# Minibinder design against an Azospirillum DUF4160 domain-containing protein

Target sequence: MGKLLRGTNWYLEVRGREHYPAHFHVVGPDFAALVSIETLEIRESDLPRAVKREALEWAATNRDKLVAEWNRMNPDLPFSL

Starting binder: DIEKAIRYLEEARRDARKAGDTELSWAAAELKQALKGKPKNLERYAEAVSREFGRSRSSRPLARVFRELLKYGAIDREQFEYYVSEILRQ

Structure prediction before any mutation:
């Protein structure tokens, strides 16, 4: 329900019961990063280069889906670009 | 003035990003988005910005943010003085 993209050994999701700033998660066996929906800045964990490229390229072209999922999962924390 | 505070916060976010200060950049974005979306619990976000940020050349926009919040009535004078002193590290 919150997962928007899956790779070989990782996934990208938006979670509910969050806090600002609006962000998504990129999670795999050895990493768990937060990424800003607004700026695509990464926090908490370095991502393997291939994972970072795939996740950020998808996010850059799917910002509207990320915003929609954030607002669906966090209705008390509205966000728009 | 909330619009001014939002502009100062975006300036602070950009400056922190350029300086490589990810934690401050995220804290500034956090307060900015809270102001735009829902002004409840602004003290919590203002405290987070103050805690994440030590003295740096980007502290000027943050002091302006707290001045605008004081003018808007989102924080009182005691809170303003506390947050500004945390930024300047008295």
């Amino acid at each position: 329900m919150g997962k928007l993209l899956r790779g070989t050994n990782w996934y990208l999701e938006v979670r509910g019961r969050e806090h600002y700033p609006a962000h998504f998660h990129v999670v795999g066996p050895d990493f768990a990063a937060l990424v800003s929906i607004e700026t695509l800045e990464i926090r908490e964990s370095d991502l393997p280069r291939a994972v970072k490229r795939e996740a950020l390229e998808w996010a850059a072209t799917n910002r509207d889906k990320l915003v929609a999922e954030w607002n669906r999962m966090n209705p008390d924390l509205p966000f728009s670009l | 003035d909330i619009e001014k505070a939002i502009r100062y916060l975006e300036e602070a976010r950009r400056d922190a990003r350029k300086a490589g200060d990810t934690e401050l950049s995220w804290a500034a974005a956090e307060l900015k988005q809270a102001l735009k979306g829902k002004p409840k619990n602004l003290e919590r976000y203002a405290e987070a910005v103050s805690r994440e940020f030590g003295r740096s050349r980007s502290s000027r926009p943050l002091a302006r943010v707290f001045r605008e919040l004081l003018k808007y009535g989102a924080i009182d004078r005691e809170q303003f003085e506390y947050y500004v002193s945390e930024i300047l590290r008295q």

Every structure and every effect on binding described here is predicted by computation, not measured.

## 1. A29->E and F53->Y

Binder A29, in helix 2, rests against target P21, while binder F53, in helix 3, has no lasting contact with the target. With A29->E and F53->Y, the mutant ranks better than the starting design and becomes the baseline, the best design so far.

E29 still touches target P21 and adds a hydrogen bond to target S36. That bond probably outweighs the repulsion from nearby target E38 and E41. Y53 stays clear of the target, though an indirect contribution is possible.

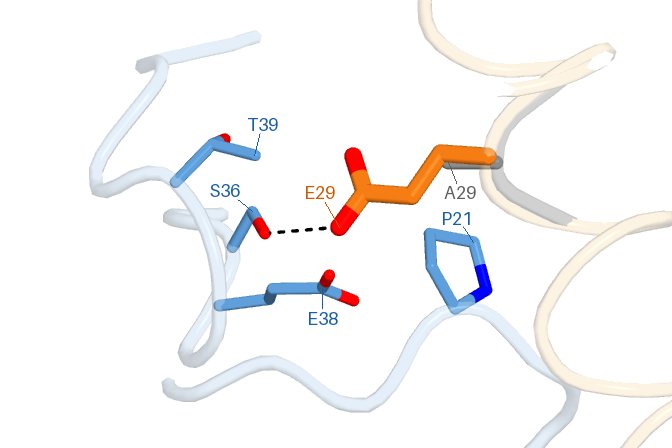
Binder A29->E beside target P21, S36, E38 and T39, with the old side chain gray, the new one orange and target residues blue. Here and below, any dashes link polar atoms that lie close in one sampled model; only those that persist from model to model count as bonds in the text.

## 2. Q33->L and K36->V

In binder helix 2, Q33 lies against target Y20, P21 and F79 and hydrogen-bonds to target E38 and the A22 backbone. Binder K36 grazes target S80. The pair Q33->L and K36->V ranks far worse than the baseline.

No reliable bound structure emerges. Leucine cannot make glutamine's hydrogen bonds, a likely cause, although valine also removes a positive charge.

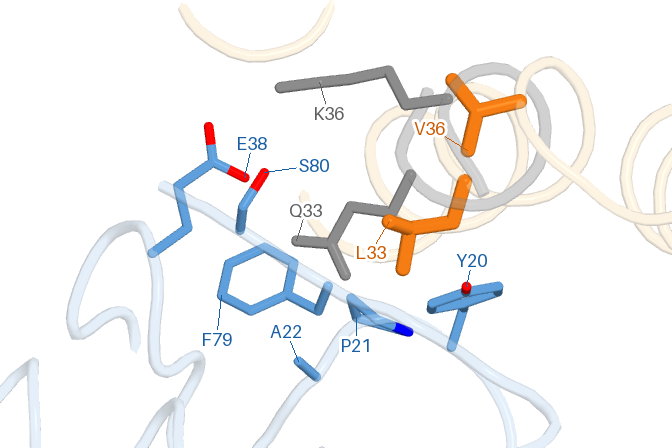
Binder Q33->L and K36->V on the baseline pose, with target Y20, P21, A22, E38, F79 and S80.

## 3. T22->A, E29->A and E30->Y

This mutant combines T22->A, E29->A and E30->Y in binder helix 2. T22 brushes target R43, E29 bonds to target S36, and E30 leans on target Y20 and P21. It ranks far worse.

Its placement on the target is uncertain. Alanine at 29 gives up the hydrogen bond, and a tyrosine at 30 may be too bulky beside the target loop.

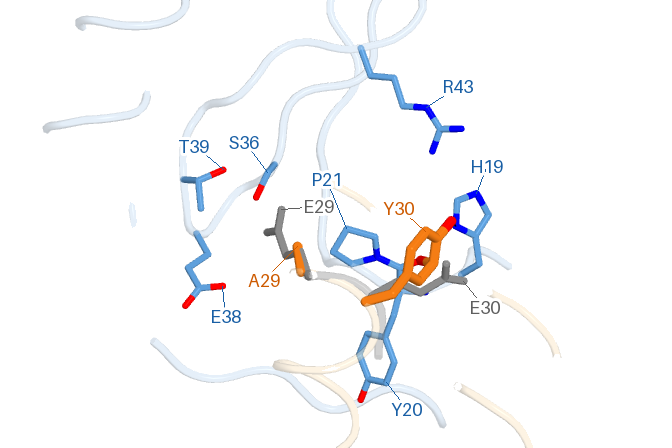
Binder E30->Y and E29->A near target Y20, P21 and S36.

## 4. E23->D, E30->Q and K32->R

Binder E23 and K32 form salt bridges with target R43 and E38 respectively, and binder E30 touches target Y20 and P21. Although E23->D, E30->Q and K32->R are all conservative substitutions, together they rank far worse.

The prediction finds no convincing binding mode. The shorter aspartate may reach target R43 less comfortably, but the cause is unclear.

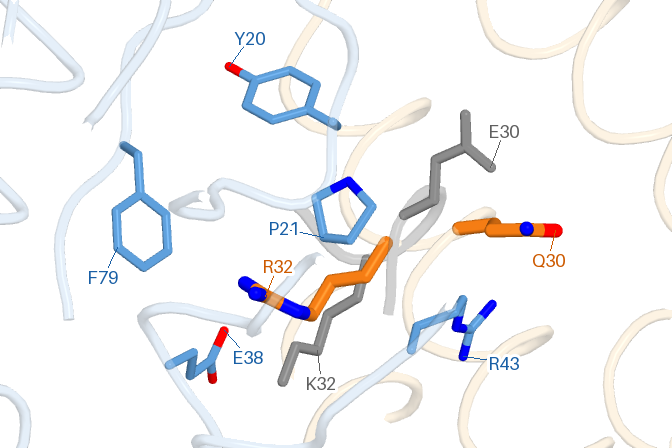
Binder E30->Q and K32->R on the baseline pose, near target Y20, P21 and E38.

## 5. R17->Y, S25->I and A34->G

Binder R17, in helix 1, skims target T39 and E41. In binder helix 2, S25 hydrogen-bonds to target E41 and A34 sits against target Y20. Introducing R17->Y, S25->I and A34->G makes the design rank far worse.

The complex is too uncertain to read contacts from. Isoleucine puts a greasy group where a hydroxyl met a carboxylate, and glycine tends to loosen helices, so either could be responsible.

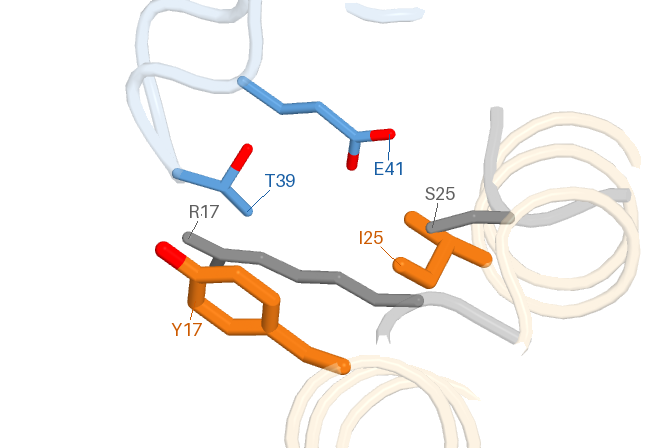
Binder R17->Y and S25->I on the baseline pose, with target T39 and E41.

## 6. T22->V, K36->R and Y45->Q

Binder T22 and K36 only just reach target R43 and S80 respectively, while binder Y45, in helix 3, lies against target Y20. The mutant with T22->V, K36->R and Y45->Q ranks better and takes over as the baseline.

V22 now nestles against target R43, and R36 forms a salt bridge with target E38. Q45 has no persistent contact. Turning two marginal contacts into firmer ones plausibly accounts for the gain.

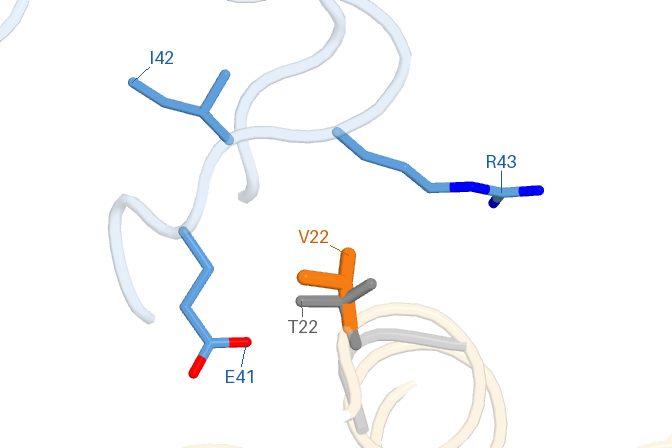
Binder T22->V beside target E41, I42 and R43.

## 7. E30->N and K38->A

Binder E30 touches target Y20 and P21, and binder K38, in the loop after helix 2, grazes target D76 and L77. Shortening both, through E30->N and K38->A, gives a mutant that ranks far better. It is the new baseline.

N30 and A38 both settle against target Y20, and N30 hydrogen-bonds to its backbone. Binder Q45 now also touches that tyrosine and bonds to its backbone, while binder N41 bonds to the backbone of target D76. Removing two long, charged side chains may let the binder close around Y20.

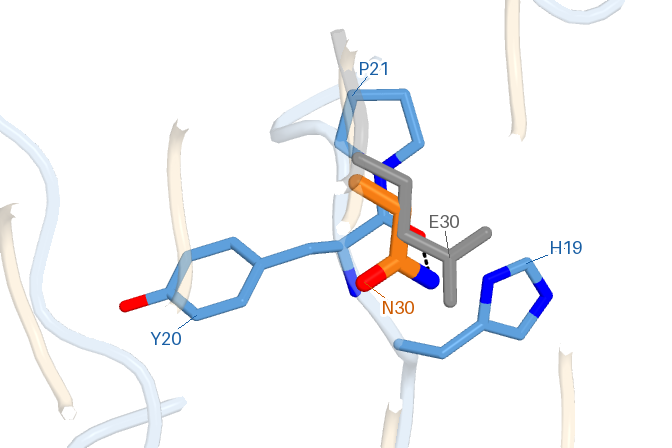
Binder E30->N beside target H19, Y20 and P21.

## 8. K32->Q, G37->N and A48->Y

Binder K32 pairs with target E38, binder G37 lightly touches target Y20 and P78, and binder A48, in helix 3, makes no regular contact. K32->Q, G37->N and A48->Y together rank better, and all three are carried forward.

Q32 gives up the salt bridge, but N37 lies against target P78 and F79 and hydrogen-bonds to the target S80 backbone. Y48 reaches target H19. Binder W26, A38 and Y53 also pick up contacts with target E41, P78 and R43 respectively. The broader interface seems to outweigh the lost charge pair.

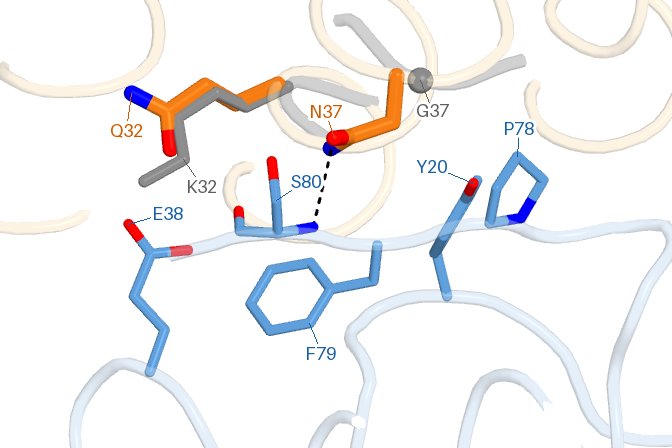
Binder G37->N and K32->Q with target Y20, E38, P78, F79 and S80.

## 9. P61->S and I75->L

Neither binder P61, in helix 4, nor binder I75, in a loop, engages the target. With P61->S and I75->L the ranking is essentially unchanged, and the baseline stays.

The new residues also remain off the interface, which probably explains their small effect.

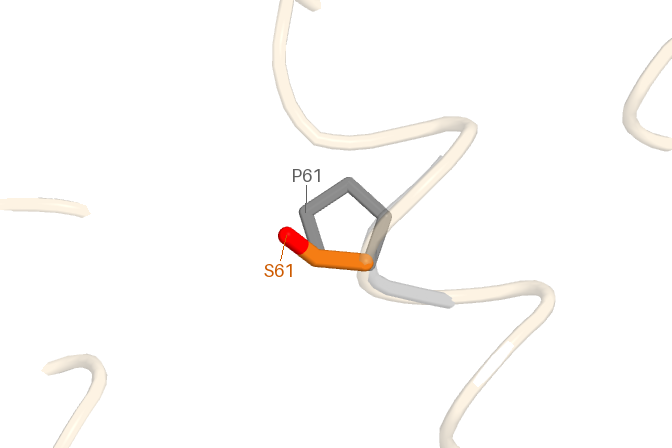
Binder P61->S, with no target residue close enough to draw.

## 10. D1->S, R64->E and L70->R

Binder D1, at the N-terminus, and R64 and L70, in helix 4, have no lasting target contacts. The mutant carrying D1->S, R64->E and L70->R ranks far worse.

None of the replacements engages the target, although binder R36 loses a hydrogen bond to the target S80 backbone. The contacts do little to explain so large a drop. Reversing one charge and replacing a leucine with arginine might disturb the binder's fold.

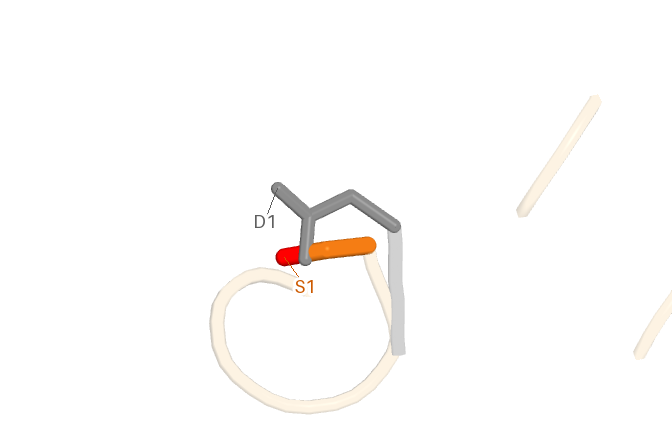
Binder D1->S, with no target residue close enough to draw.

## 11. V22->Y, Q33->M and A38->W

Binder V22 rests on target R43, binder Q33 bonds to target A22 and E38, and binder A38 fits against target Y20 and P78. After V22->Y, Q33->M and A38->W, the design ranks far worse.

No dependable pose is found. Methionine lacks the amide of Q33, and the two aromatic rings may crowd places that small residues fill.

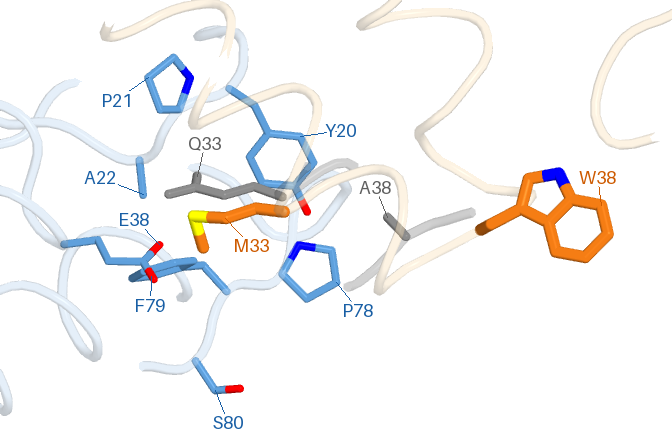
Binder Q33->M and A38->W on the baseline pose, near target Y20, A22, E38 and P78.

## 12. W26->T, Q33->T and Y48->H

Binder W26, in helix 2, spreads across target P21, H23, L34, V35, S36, E41 and R43. Binder Q33 makes its hydrogen bonds nearby, and binder Y48 touches target H19. The combination of W26->T, Q33->T and Y48->H ranks far worse.

The binder has no well-defined position on the target. Threonine is probably too small either to cover the tryptophan's patch or to reach the glutamine's partners.

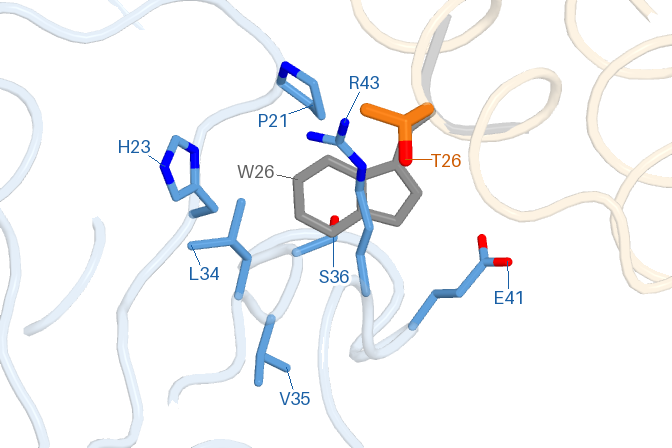
Binder W26->T on the baseline pose, with target P21, H23, L34, V35, S36, E41 and R43.

## 13. E23->D, R44->V and Q45->E

Binder E23 and R44 form salt bridges with target R43 and D76 respectively, and binder Q45 bonds to the target Y20 backbone. E23->D, R44->V and Q45->E leave the design ranking far worse.

The modelled complex is unreliable. Valine cannot pair with target D76, and glutamate adds negative charge nearby while lacking glutamine's hydrogen-bond donor. The shortened acid at 23 may also contribute.

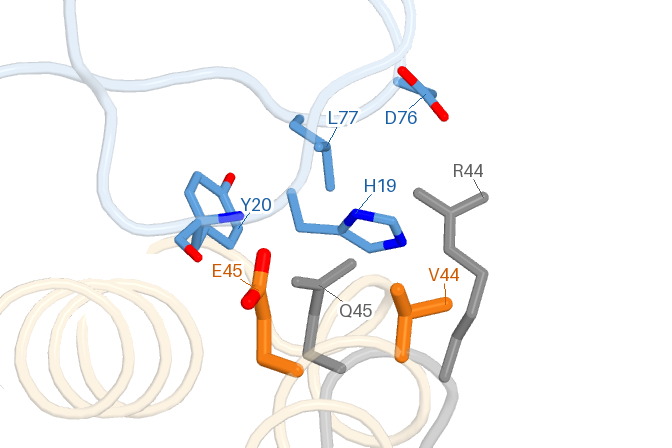
Binder Q45->E and R44->V on the baseline pose, with target H19, Y20, D76 and L77.

## 14. R13->A, N30->A and S59->G

Binder R13, in helix 1, touches target T39, binder N30 bonds to the target Y20 backbone, and binder S59, in helix 4, has no target partner. With R13->A, N30->A and S59->G, the mutant ranks about level with the baseline and is not kept.

A13 and G59 are out of contact, while A30 lies against target Y20 and P21. Binder V22 gains a contact with target E41, and binder N41 loses one with target L77. The N30 hydrogen bond appears dispensable here, suggesting that small size matters more at this position.

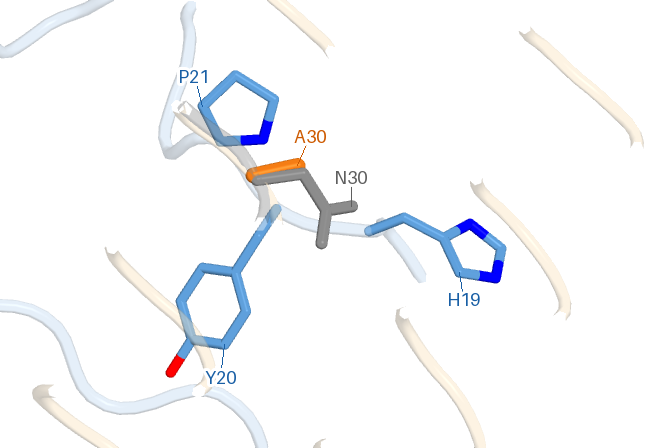
Binder N30->A beside target H19, Y20 and P21.

## 15. E23->D, E29->A and Q45->H

Binder E23 pairs with target R43, while binder E29 and Q45 hydrogen-bond to target S36 and the Y20 backbone respectively. Making E23->D, E29->A and Q45->H yields a mutant that ranks far worse.

D23 keeps its salt bridge. A29 and H45 still touch target P21 and Y20, but both hydrogen bonds vanish, which is a likely cause. Target E38 also trades its salt bridge with binder R36 for one with binder R13, and binder helix 1 loses its packing against target T39 and E41.

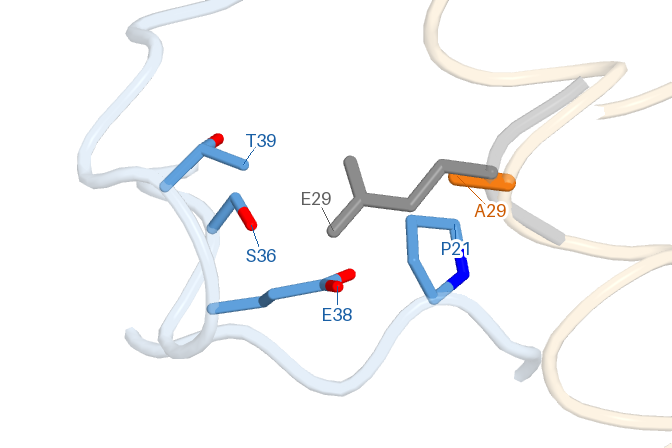
Binder E29->A beside target P21, S36, E38 and T39.

## 16. S25->W and R36->Q

Binder S25 hydrogen-bonds to target E41, and binder R36 engages both target E38 and the S80 backbone. The mutant with S25->W and R36->Q ranks far worse.

No trustworthy pose results. Tryptophan may not fit where serine does, and neutral glutamine cannot maintain the salt bridge.

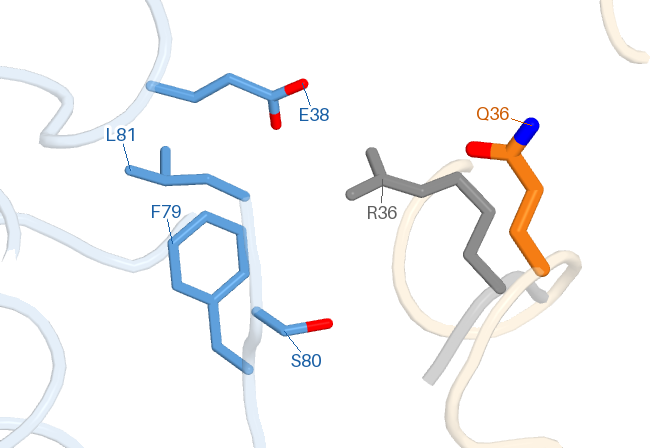
Binder R36->Q on the baseline pose, with target E38, F79, S80 and L81.

## 17. K71->R and Y72->L

Binder K71 and Y72, in helix 4, lie outside the interface. K71->R and Y72->L make little difference to the ranking, so the baseline is retained.

Both replacements stay off the target, which likely explains the result. Binder E23 gains some packing against target R43, without evident benefit.

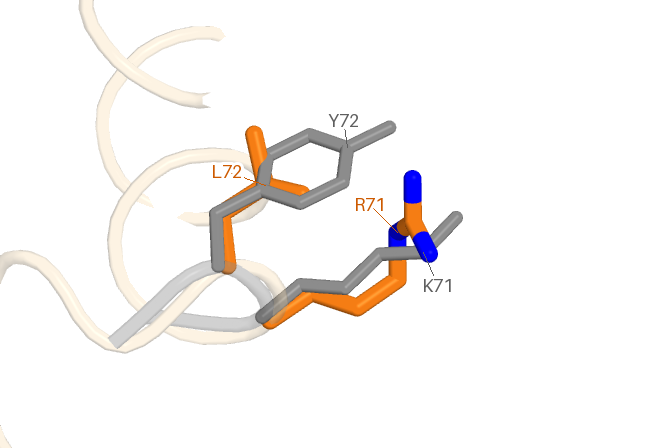
Binder K71->R and Y72->L, with no target residue close enough to draw.

## The best design

Mutant 8 is the best overall. It ranks far better than the starting design and has a confidently predicted interface. It carries T22->V, A29->E, E30->N, K32->Q, K36->R, G37->N, K38->A, Y45->Q, A48->Y and F53->Y.

Final binder: DIEKAIRYLEEARRDARKAGDVELSWAAENLQQALRNAPKNLERQAEYVSREYGRSRSSRPLARVFRELLKYGAIDREQFEYYVSEILRQ

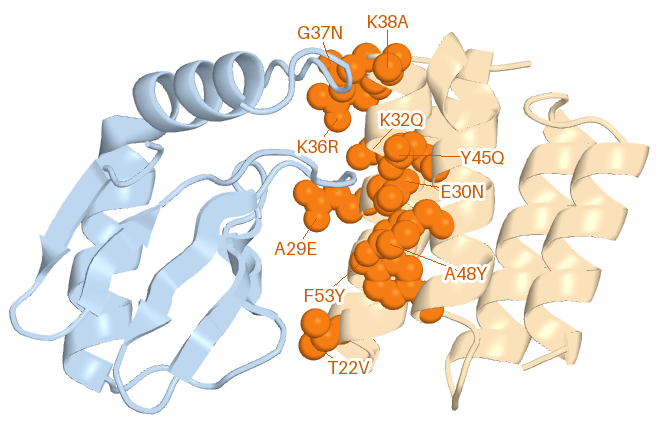
The final complex, with the target pale blue, the binder pale orange and side chains that differ from the start as orange spheres.

## What the predictions favor

Because every mutant combines substitutions, preferences at single positions are inferences. Binder helix 2 carries most of the interface. The predictions favor a large aromatic, W26, over the target's strands, and an amide, Q33, that reaches target A22 and E38. Binder S25 and E29 supply hydrogen bonds to target E41 and S36.

Around target Y20, small residues at binder positions 30, 34 and 38 are favored, along with Q45 bonding to the target backbone. Binder N37, N41 and Y48 extend the interface to the target's D76 to S80 loop and H19. Complementary charges complete it: binder R36 and R44 meet target E38 and D76, while binder E23 and E52 meet target R43, which binder V22 and Y53 also touch.

The predictions argue against bulk at binder positions 22, 25, 30 and 38, against replacing W26, Q33 or E29, and against removing the positive charge at 36 or 44. Every mutant containing E23->D also ranks far worse. Even substitutions away from the interface need care, since they too can sharply lower predicted binding.